Mutating a minibinder against a CENP-V/GFA domain protein

The target was a CENP-V/GFA domain-containing protein from Stappiaceae, possibly represented here by just one domain. Its binding site spanned several beta strands, their neighboring loops and a little helix. The binder was a 70-residue miniprotein that met this surface with two helices and a C-terminal tail. None of these binders was made or assayed, and every structure and outcome was computed.

Target sequence: MSFEGGCLCGQVRYVSNVAPITTVHCCCTDCRRIGGTGHATHTVVTTDAFECSGALTEYEKVADSGNRINRRFCPTCGSAIFHTRDGLEGMVVLRTSSLDDPEAVKPERVLYTGSAVSWDVIDRSIPAFEKMSRPPTRR

Starting binder: GRRRLSPEERRRRNLRLMRRRIAIVKRFMEEYGIEPEIEDAEAETEEELNAVASALFQQFMENPPDDDIF

Backbone model:
Amino acid sequence: MSFEGGCLCGQVRYVSNVAPITTVHCCCTDCRRIGGTGHATHTVVTTDAFECSGALTEYEKVADSGNRINRRFCPTCGSAIFHTRDGLEGMVVLRTSSLDDPEAVKPERVLYTGSAVSWDVIDRSIPAFEKMSRPPTRR
Amino acid sequence: GRRRLSPEERRRRNLRLMRRRIAIVKRFMEEYGIEPEIEDAEAETEEELNAVASALFQQFMENPPDDDIF
């Protein structure tokens, strides 16, 4: 229901007052670089349920589509905390590793497995996609 | 500290936020041309509201745009 998280050094803290929408693994190159292993894990919440305190540094990247992605991390310890982006207005994408209790969420999909590195073990119990997701079955 | 909400006040706030979460997901889906197919008219508990939001987002993920959204 309600859950909390923060950075390694503790000066960034957050709470979400409601359960997240979803959790996914992403193996794309950007997520690998920001995640510190072969992938990143993201937990999506709504902005109005999310409260965050502490100093955060921002890094903004403009994708080829023109979409802005604004990543927030702790300037003291380097912990990635969340990002916001065009196309997900009203949502905040948390770095699942920053949750106090990461066992409170369960990844539902693995995205961009086509970019995965061979030594990064991919969860075989959940749907995995070479890019975003499979096209829907016929309908 | 700040005055704490009563359990009832927290429950009411959380239910309000959960309904807004559903509305945000539906608007997001409609912006991508996906008609939300999950009915939420009778969802009243936190469990029911969470299930609706989860089902809506799963529907979206089965029909994602070509753009990278994460």
């Amino acid at each position: 229901m309600s859950f909390e998280g923060g950075c390694l050094c503790g000066q960034v803290r957050y709470v979400s007052n409601v359960a997240p929408i979803t959790t996914v693994h992403c193996c794309c190159t950007d997520c690998r670089r920001i995640g510190g292993t072969g992938h990143a894990t993201h937990t999506v919440v709504t902005t109005d349920a999310f409260e965050c305190s502490g100093a955060l540094t921002e890094y903004e990247k403009v994708a080829d589509s023109g979409n802005r992605i604004n990543r927030r991390f702790c300037p003291t310890c380097g912990s990635a905390i969340f990002h916001t982006r065009d196309g997900l207005e009203g949502m905040v994408v948390l770095r699942t590793s920053s949750l106090d209790d990461p066992e409170a969420v369960k990844p539902e999909r693995v995205l961009y497995t086509g970019s995965a590195v061979s030594w990064d073990v991919i969860d075989r119990s959940i749907p995995a996609f070479e890019k975003m997701s499979r096209p829907p079955t016929r309908r | 500290g700040r005055r704490r909400l009563s359990p009832e006040e927290r429950r009411r706030r959380n239910l309000r936020l959960m309904r807004r979460r559903i509305a945000i997901v539906k608007r997001f889906m409609e912006e991508y041309g996906i008609e939300p197919e999950i009915e939420d008219a009778e969802a009243e508990t936190e469990e029911e509201l969470n299930a609706v939001a989860s089902a809506l987002f799963q529907q979206f993920m089965e029909n994602p745009p070509d753009d990278d959204i994460f």

The binder's first helix ran past target Asn17, Ile21, Thr46 and Met91, its second helix faced Thr22 and Arg109, and its tail reached Arg85 and Met132. Each trial was built on, and compared with, the best design so far, called the template. All mutations were in the binder.

Trial 1 made F57V in the second helix, where phenylalanine rested on target Ile21 and Thr22. The variant ranked lower than the template. It had no reliable pose, but valine was probably too short to reach this patch, and its branching beside the backbone also suits helices poorly.

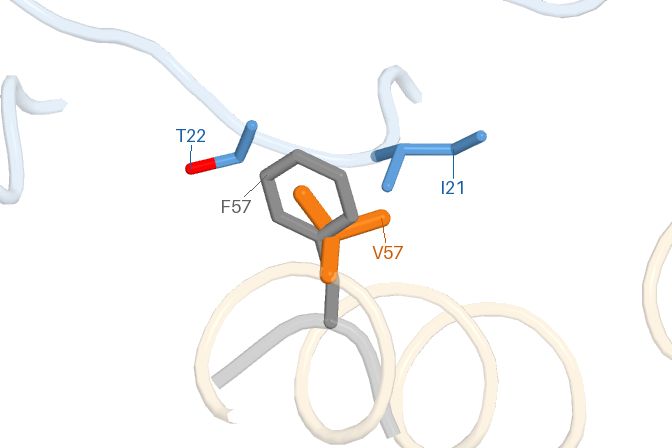
F57V beside target Ile21 and Thr22, with the old side chain in gray, the new one in orange and target residues in blue. In every panel, a dashed line is a polar contact in that particular model; the text follows the consensus of the predictions, so the two can differ.

Trial 2, N14L, replaced a first-helix asparagine that only grazed target Asn17 and Val18. The ranking hardly moved. Leucine grazed the same residues, apparently too distant for its hydrophobicity to count. Elsewhere, added packing, including binder Phe57 on target Met91, came with the loss of binder Arg13's hydrogen bond to Asn17.

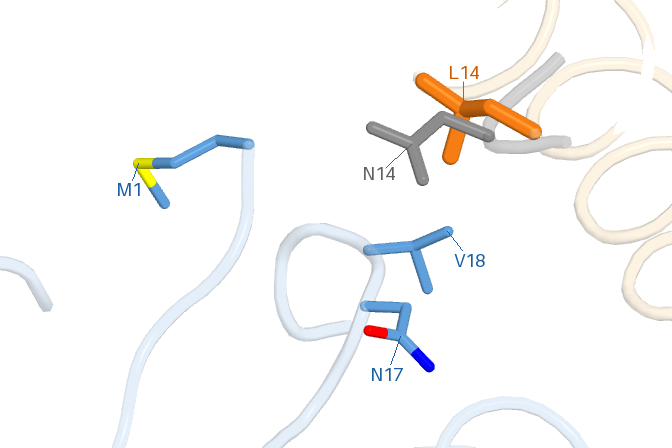
N14L with target Met1, Asn17 and Val18.

Trial 3 combined M61D and F70D. Met61, in the second helix, lay against target Arg109 and Leu111, while the terminal Phe70 nestled among target Val24, Val44, Leu111 and Met132. Predicted affinity fell. The complex could not be modelled with confidence. Stripping water from a carboxylate to set it against nonpolar side chains is costly, a plausible explanation, although either mutation could have been responsible.

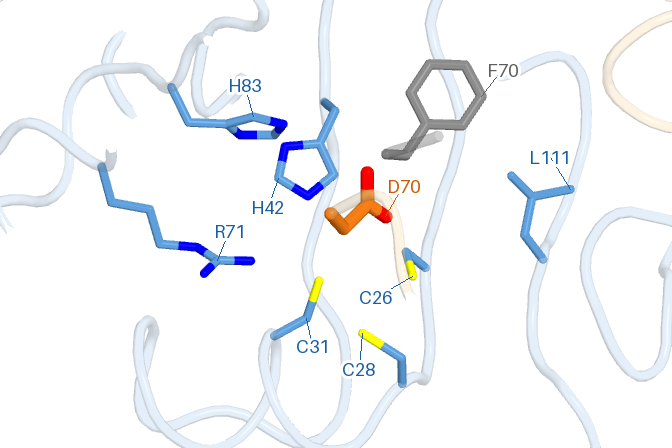
F70D with target residues including His42, His83 and Leu111.

Trial 4 returned to Phe57 and its contacts with target Ile21 and Thr22, this time with F57M. The variant scored level with the template. Methionine kept both contacts. Together with the valine result, this suggested that the position needed nonpolar reach more than an aromatic ring.

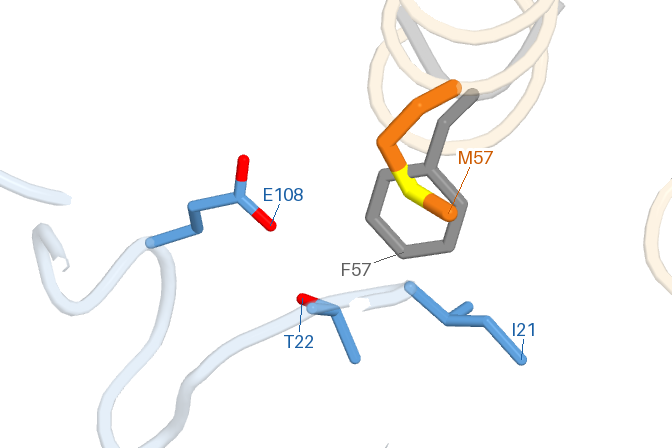
F57M with target Ile21, Thr22 and Glu108, the old binder overlaid on the new pose.

In trial 5, N50K changed a second-helix asparagine that brushed target Ala19. It underperformed the template in silico. No dependable pose emerged, and so light a contact did not explain the loss, though a long, charged lysine may have fitted poorly there.

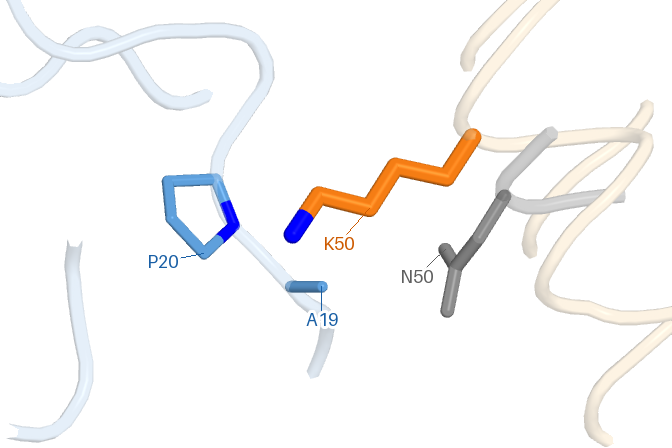
N50K near target Ala19 and Pro20.

Trial 6 introduced Q58Y in the second helix, where glutamine scarcely reached target Arg109. Predicted affinity was essentially unchanged. Tyrosine did settle against the arginine, as aromatic rings often do, and binder Glu62 gained a salt bridge to it. However, binder Ile24 left target Met91 and binder Phe28 left Gly87, so gains and losses may have cancelled.

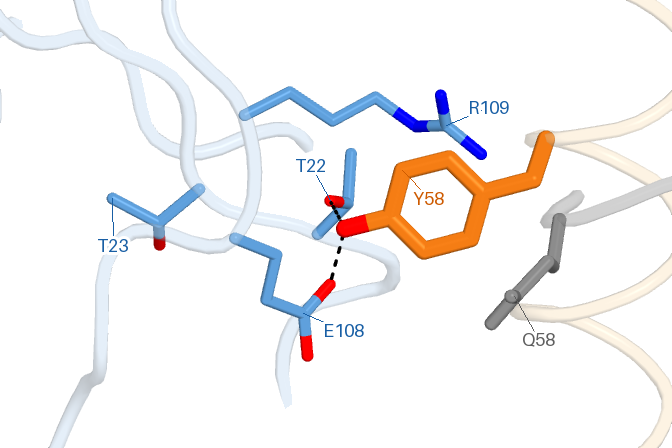
Q58Y with target Thr22, Thr23, Glu108 and Arg109.

Trial 7, E46F, altered a second-helix glutamate in faint contact with target Met1. The design scored below the template. Its placement was uncertain, and the contacts offered no explanation. One possibility was that a largely exposed position suited a charged side chain better than an oily ring.

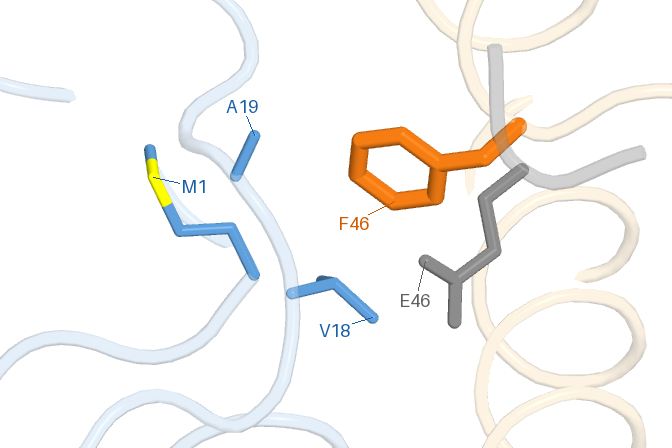
E46F near target Met1, Val18 and Ala19.

Trial 8 made R21I in the first helix. Arg21 hydrogen-bonded to the backbone of target Ala19 and Pro20 while lying against Ile21 and Thr46. The mutation was expected to reduce affinity. No trustworthy pose was found. Arginine offers both a nonpolar stem for packing and a tip that donates hydrogen bonds, and isoleucine could presumably replace only some of the packing.

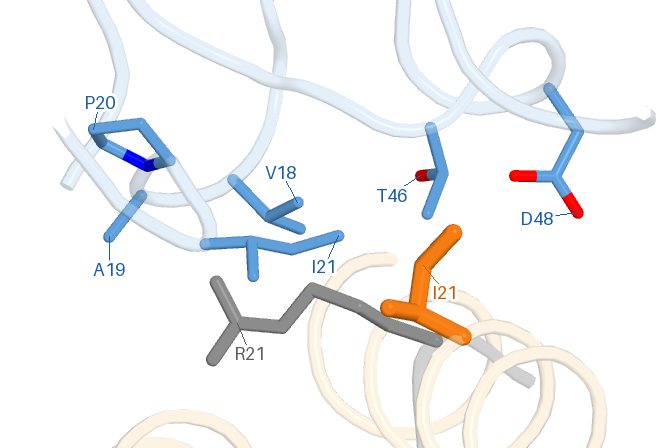
R21I with target Ala19, Pro20, Ile21 and Thr46, the variant overlaid on the template's pose.

Trial 9, F28L, changed a first-helix phenylalanine that sat on target Gly87, Leu88 and Met91. This variant ranked higher and became the template. Leucine gave up Gly87 but held Leu88 and Met91, while binder Phe57 gained both of those partners and binder Phe60 reached Leu88. The smaller side chain seemed to let the second helix share the hydrophobic patch.

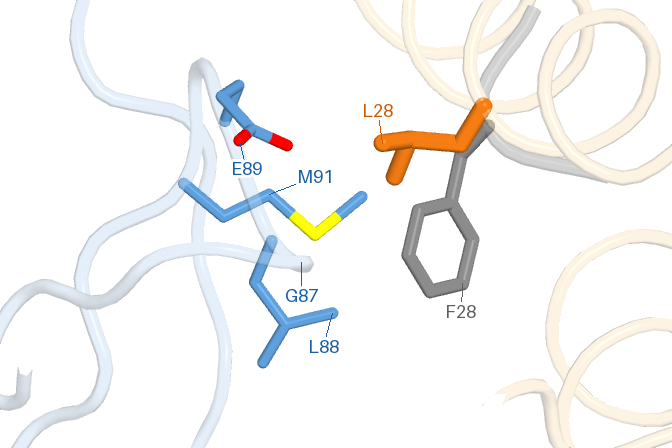
F28L with target Gly87, Leu88, Glu89 and Met91.

Trial 10 tested R21Y. In the new template, Arg21 still bonded to the target's Ala19 backbone and leaned on Ile21 and Thr46. Predicted affinity dropped sharply. Again the pose was unreliable. Tyrosine can donate a hydrogen bond, but its rigid ring probably could not follow arginine's path. With both an aliphatic and an aromatic substitute faring poorly, length, flexibility and a polar tip appeared to matter together.

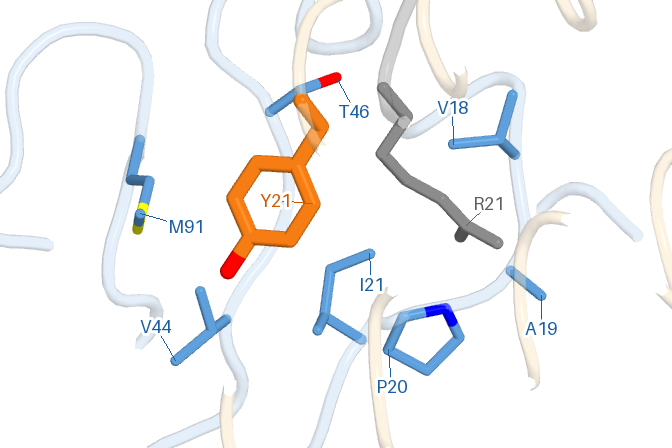
R21Y with target residues including Ala19, Pro20, Ile21 and Thr46.

Trial 11, G1S, changed the binder's first residue, which had no persistent contact with the target. It ranked about even with the template. Serine made no lasting contact either, as might be expected of a free chain end.

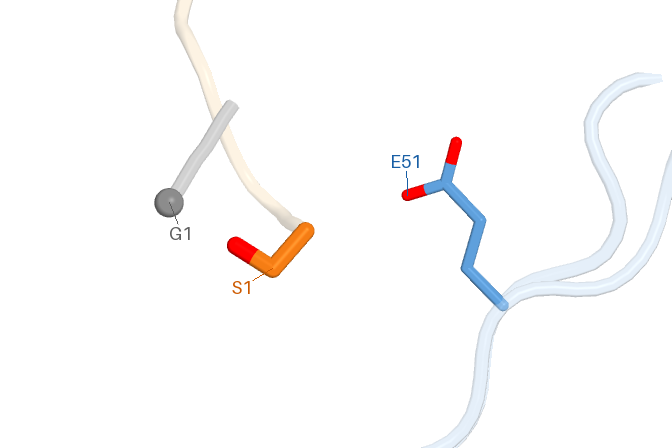
G1S and target Glu51, the old binder overlaid on the new pose.

Trial 12 paired L17Y with I69L. Leu17, in the first helix, touched target Val18, Asp48 and Ala49. Binder Ile69, in the tail, touched target Gly87, Leu88 and Met132 and bonded through its backbone to Arg85. The pair scored below the template. Tyrosine traded Asp48 for Asn17, and leucine lost Gly87 while keeping its other contacts. Hydrogen bonds from binder Arg13 to target Asn17 and from binder Asp68 to target Asn67 also vanished. Either change of shape could have disturbed the fit.

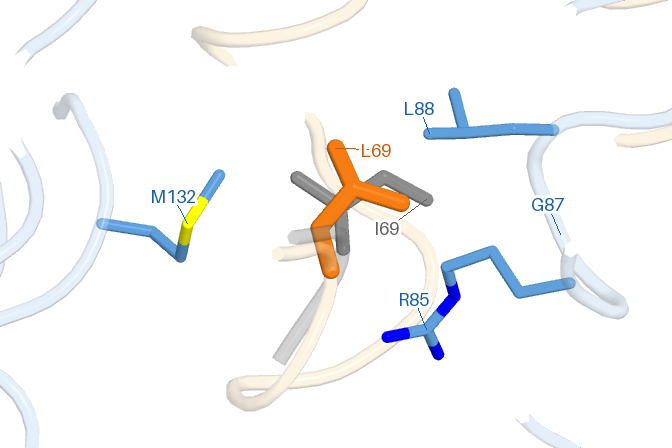
I69L with target Arg85, Gly87, Leu88 and Met132.

Trial 13 replaced two prolines at the start of the tail through P64V and P65K. Pro64 rested on target Met132, and Pro65 skimmed Arg134, Pro136 and Thr137. The variant outperformed the template in silico, and both mutations were carried forward. Valine only brushed Met132 and lysine had no stable partner, so their own contacts did not account for the gain. Elsewhere, binder Tyr32 bonded to the target's Gly87 backbone and binder Glu62 lay against Arg109, though binder Ser54 lost its bond to the Ile21 backbone. Proline restricts the chain, so a freer linker may have helped the helices and tail settle together.

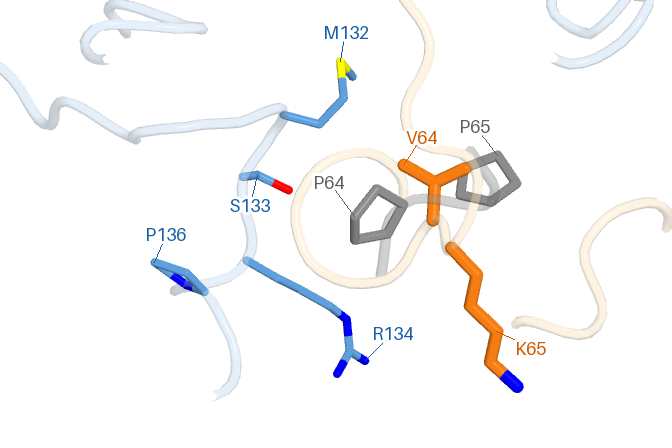
P64V and P65K with target Met132, Ser133, Arg134 and Pro136.

Trial 14 made A53W in the second helix, where alanine lightly touched target Ile21. The design ranked far lower. The binder adopted a different pose, in which tryptophan merely grazed target Thr22, Glu108 and Arg109. Alanine's slight contact probably concealed a tight space with no room for a large ring.

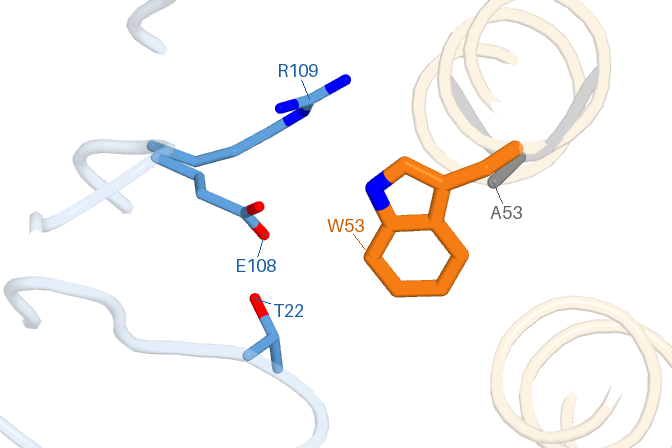
A53W with target Thr22, Glu108 and Arg109, the old binder overlaid on the new pose.

Trial 15 brought E62F and N63Q to the end of the second helix. Glu62 lay against target Arg109, formed a salt bridge with it and bonded through its backbone to Ser133, whereas Asn63 had no regular partner. Predicted affinity declined. Phenylalanine lay on target Arg134 instead, glutamine brushed Pro136, and binder Ser54 regained its bond to the Ile21 backbone. Losing the charge pair was a likely cost, but the two mutations were not separated.

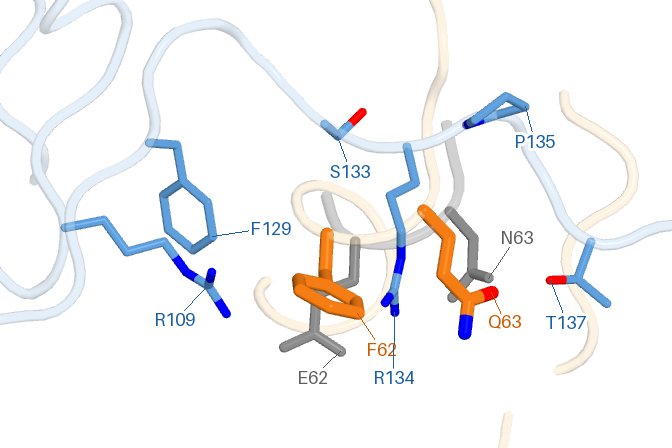
E62F and N63Q with target residues including Arg109, Ser133 and Arg134.

Trial 16 joined R20K and I24T in the first helix. Arg20 by then only just reached target Asp48, and Ile24 sat against Thr46 and Gly90. The pair was expected to enhance affinity and became part of the template. Both new residues had the same contacts as the old, leaving the gain unexplained. Lysine preserved a positive charge near the aspartate, and the smaller, more polar threonine may have suited its partners, but neither could be credited alone.

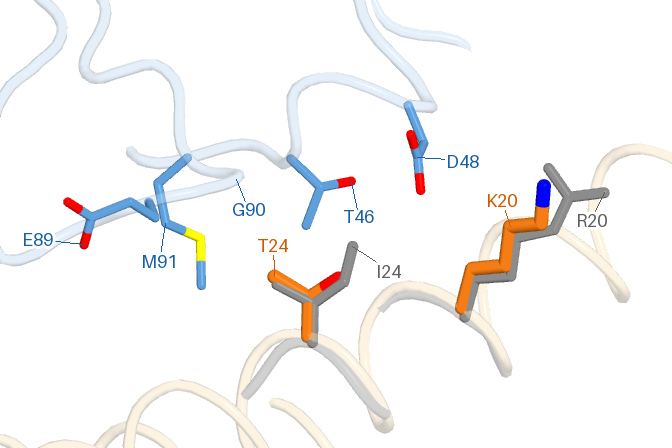
I24T and R20K with target Thr46, Asp48, Glu89, Gly90 and Met91.

Trial 17, M18L, exchanged a first-helix methionine resting on target Val18. The variant scored above the template and replaced it. Leucine kept that contact, binder Asn14 joined it on Val18, binder Lys20 closed on target Asp48, and binder Arg21 gained a hydrogen bond to target Thr46. Binder Tyr32 lost its bond to the Gly87 backbone. The more compact, less flexible leucine plausibly seated this helix more snugly.

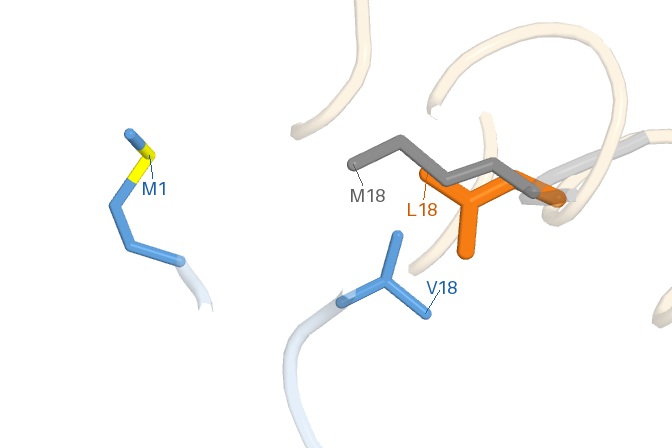
M18L with target Met1 and Val18.

Trial 18 combined A53Y and D68E. Ala53 was in slight contact with target Ile21, while Asp68, in the tail, hydrogen-bonded to target Ser65 and held Arg85 by a salt bridge and a backbone hydrogen bond. The design underperformed by a wide margin in silico. It yielded no credible pose. Tyrosine may have crowded position 53 as tryptophan seemed to, and glutamate's extra carbon could also have misplaced the charge, so the cause remained ambiguous.

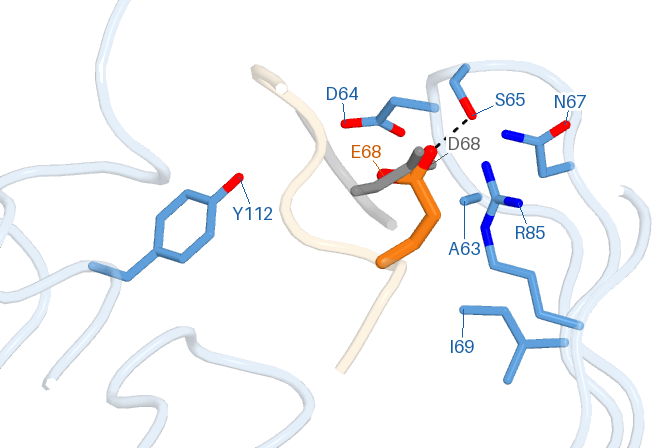
D68E with target residues including Ser65, Asn67, Arg85 and Tyr112.

Trial 19 made K20H and I69T. Lys20 lay against target Asp48, and binder Ile69 retained its packing on target Gly87, Leu88 and Met132 and its backbone bond to Arg85. The variant ranked lower. Histidine hydrogen-bonded to Asp48, while threonine kept the backbone bond but left its old packing partners for the target's own Ile69. Binder Phe70 gained a backbone bond to target His83, but binder Arg21 lost its bond to Thr46, Asn50 its bond to the Pro20 backbone, and Met61 its contact with Arg109. The losses apparently outweighed the new bonds, though neither mutation was tested alone.

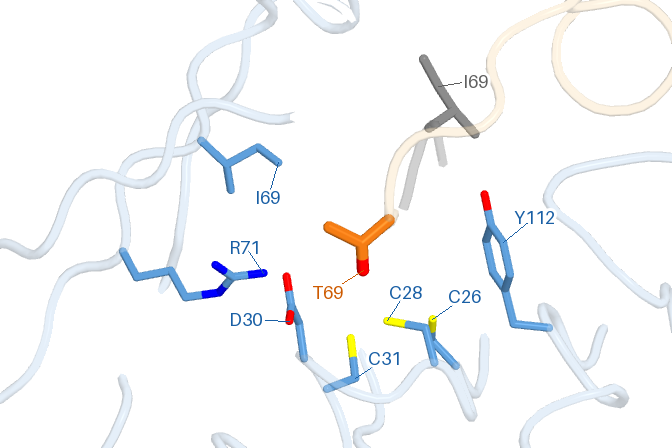
I69T with target residues including Ile69, Arg71 and Tyr112, the old binder overlaid on the new pose.

The best design overall was the template from trial 17, carrying M18L, R20K, I24T, F28L, P64V and P65K. It ranked far higher than the starting binder, and its interface was predicted with confidence.

Final binder: GRRRLSPEERRRRNLRLLRKRIATVKRLMEEYGIEPEIEDAEAETEEELNAVASALFQQFMENVKDDDIF

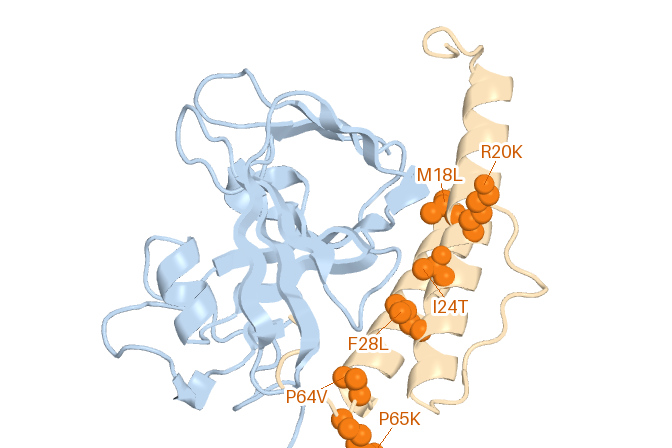
The whole final complex, with the target in pale blue, the binder in pale orange and the side chains that differ from the start as orange spheres.

For the binder's first helix, the predictions favored arginine at position 21, bonding to the target's Ala19 backbone and Thr46, with leucine at 18 against target Val18 and at 28 against Leu88 and Met91. Lysine at 20 and threonine at 24 were favored as a pair. In the second helix, they favored a long nonpolar side chain at 57 over target Ile21 and Thr22, a small one at 53, and keeping asparagine at 50 and glutamate at 46.

Evidence for the remaining positions came from paired mutations and was less direct. It favored methionine at 61 and glutamate at 62 beside target Arg109, and valine and lysine in place of the prolines at 64 and 65. In the tail, it favored aspartate at 68 against target Arg85, isoleucine at 69 on Leu88 and Met132, and phenylalanine at 70 among Val24, Val44 and Leu111. The changes to avoid, according to these models, were large rings at 53, a short branched residue at 57, loss of Arg21, and negative charges in the hydrophobic contacts at 61 and 70.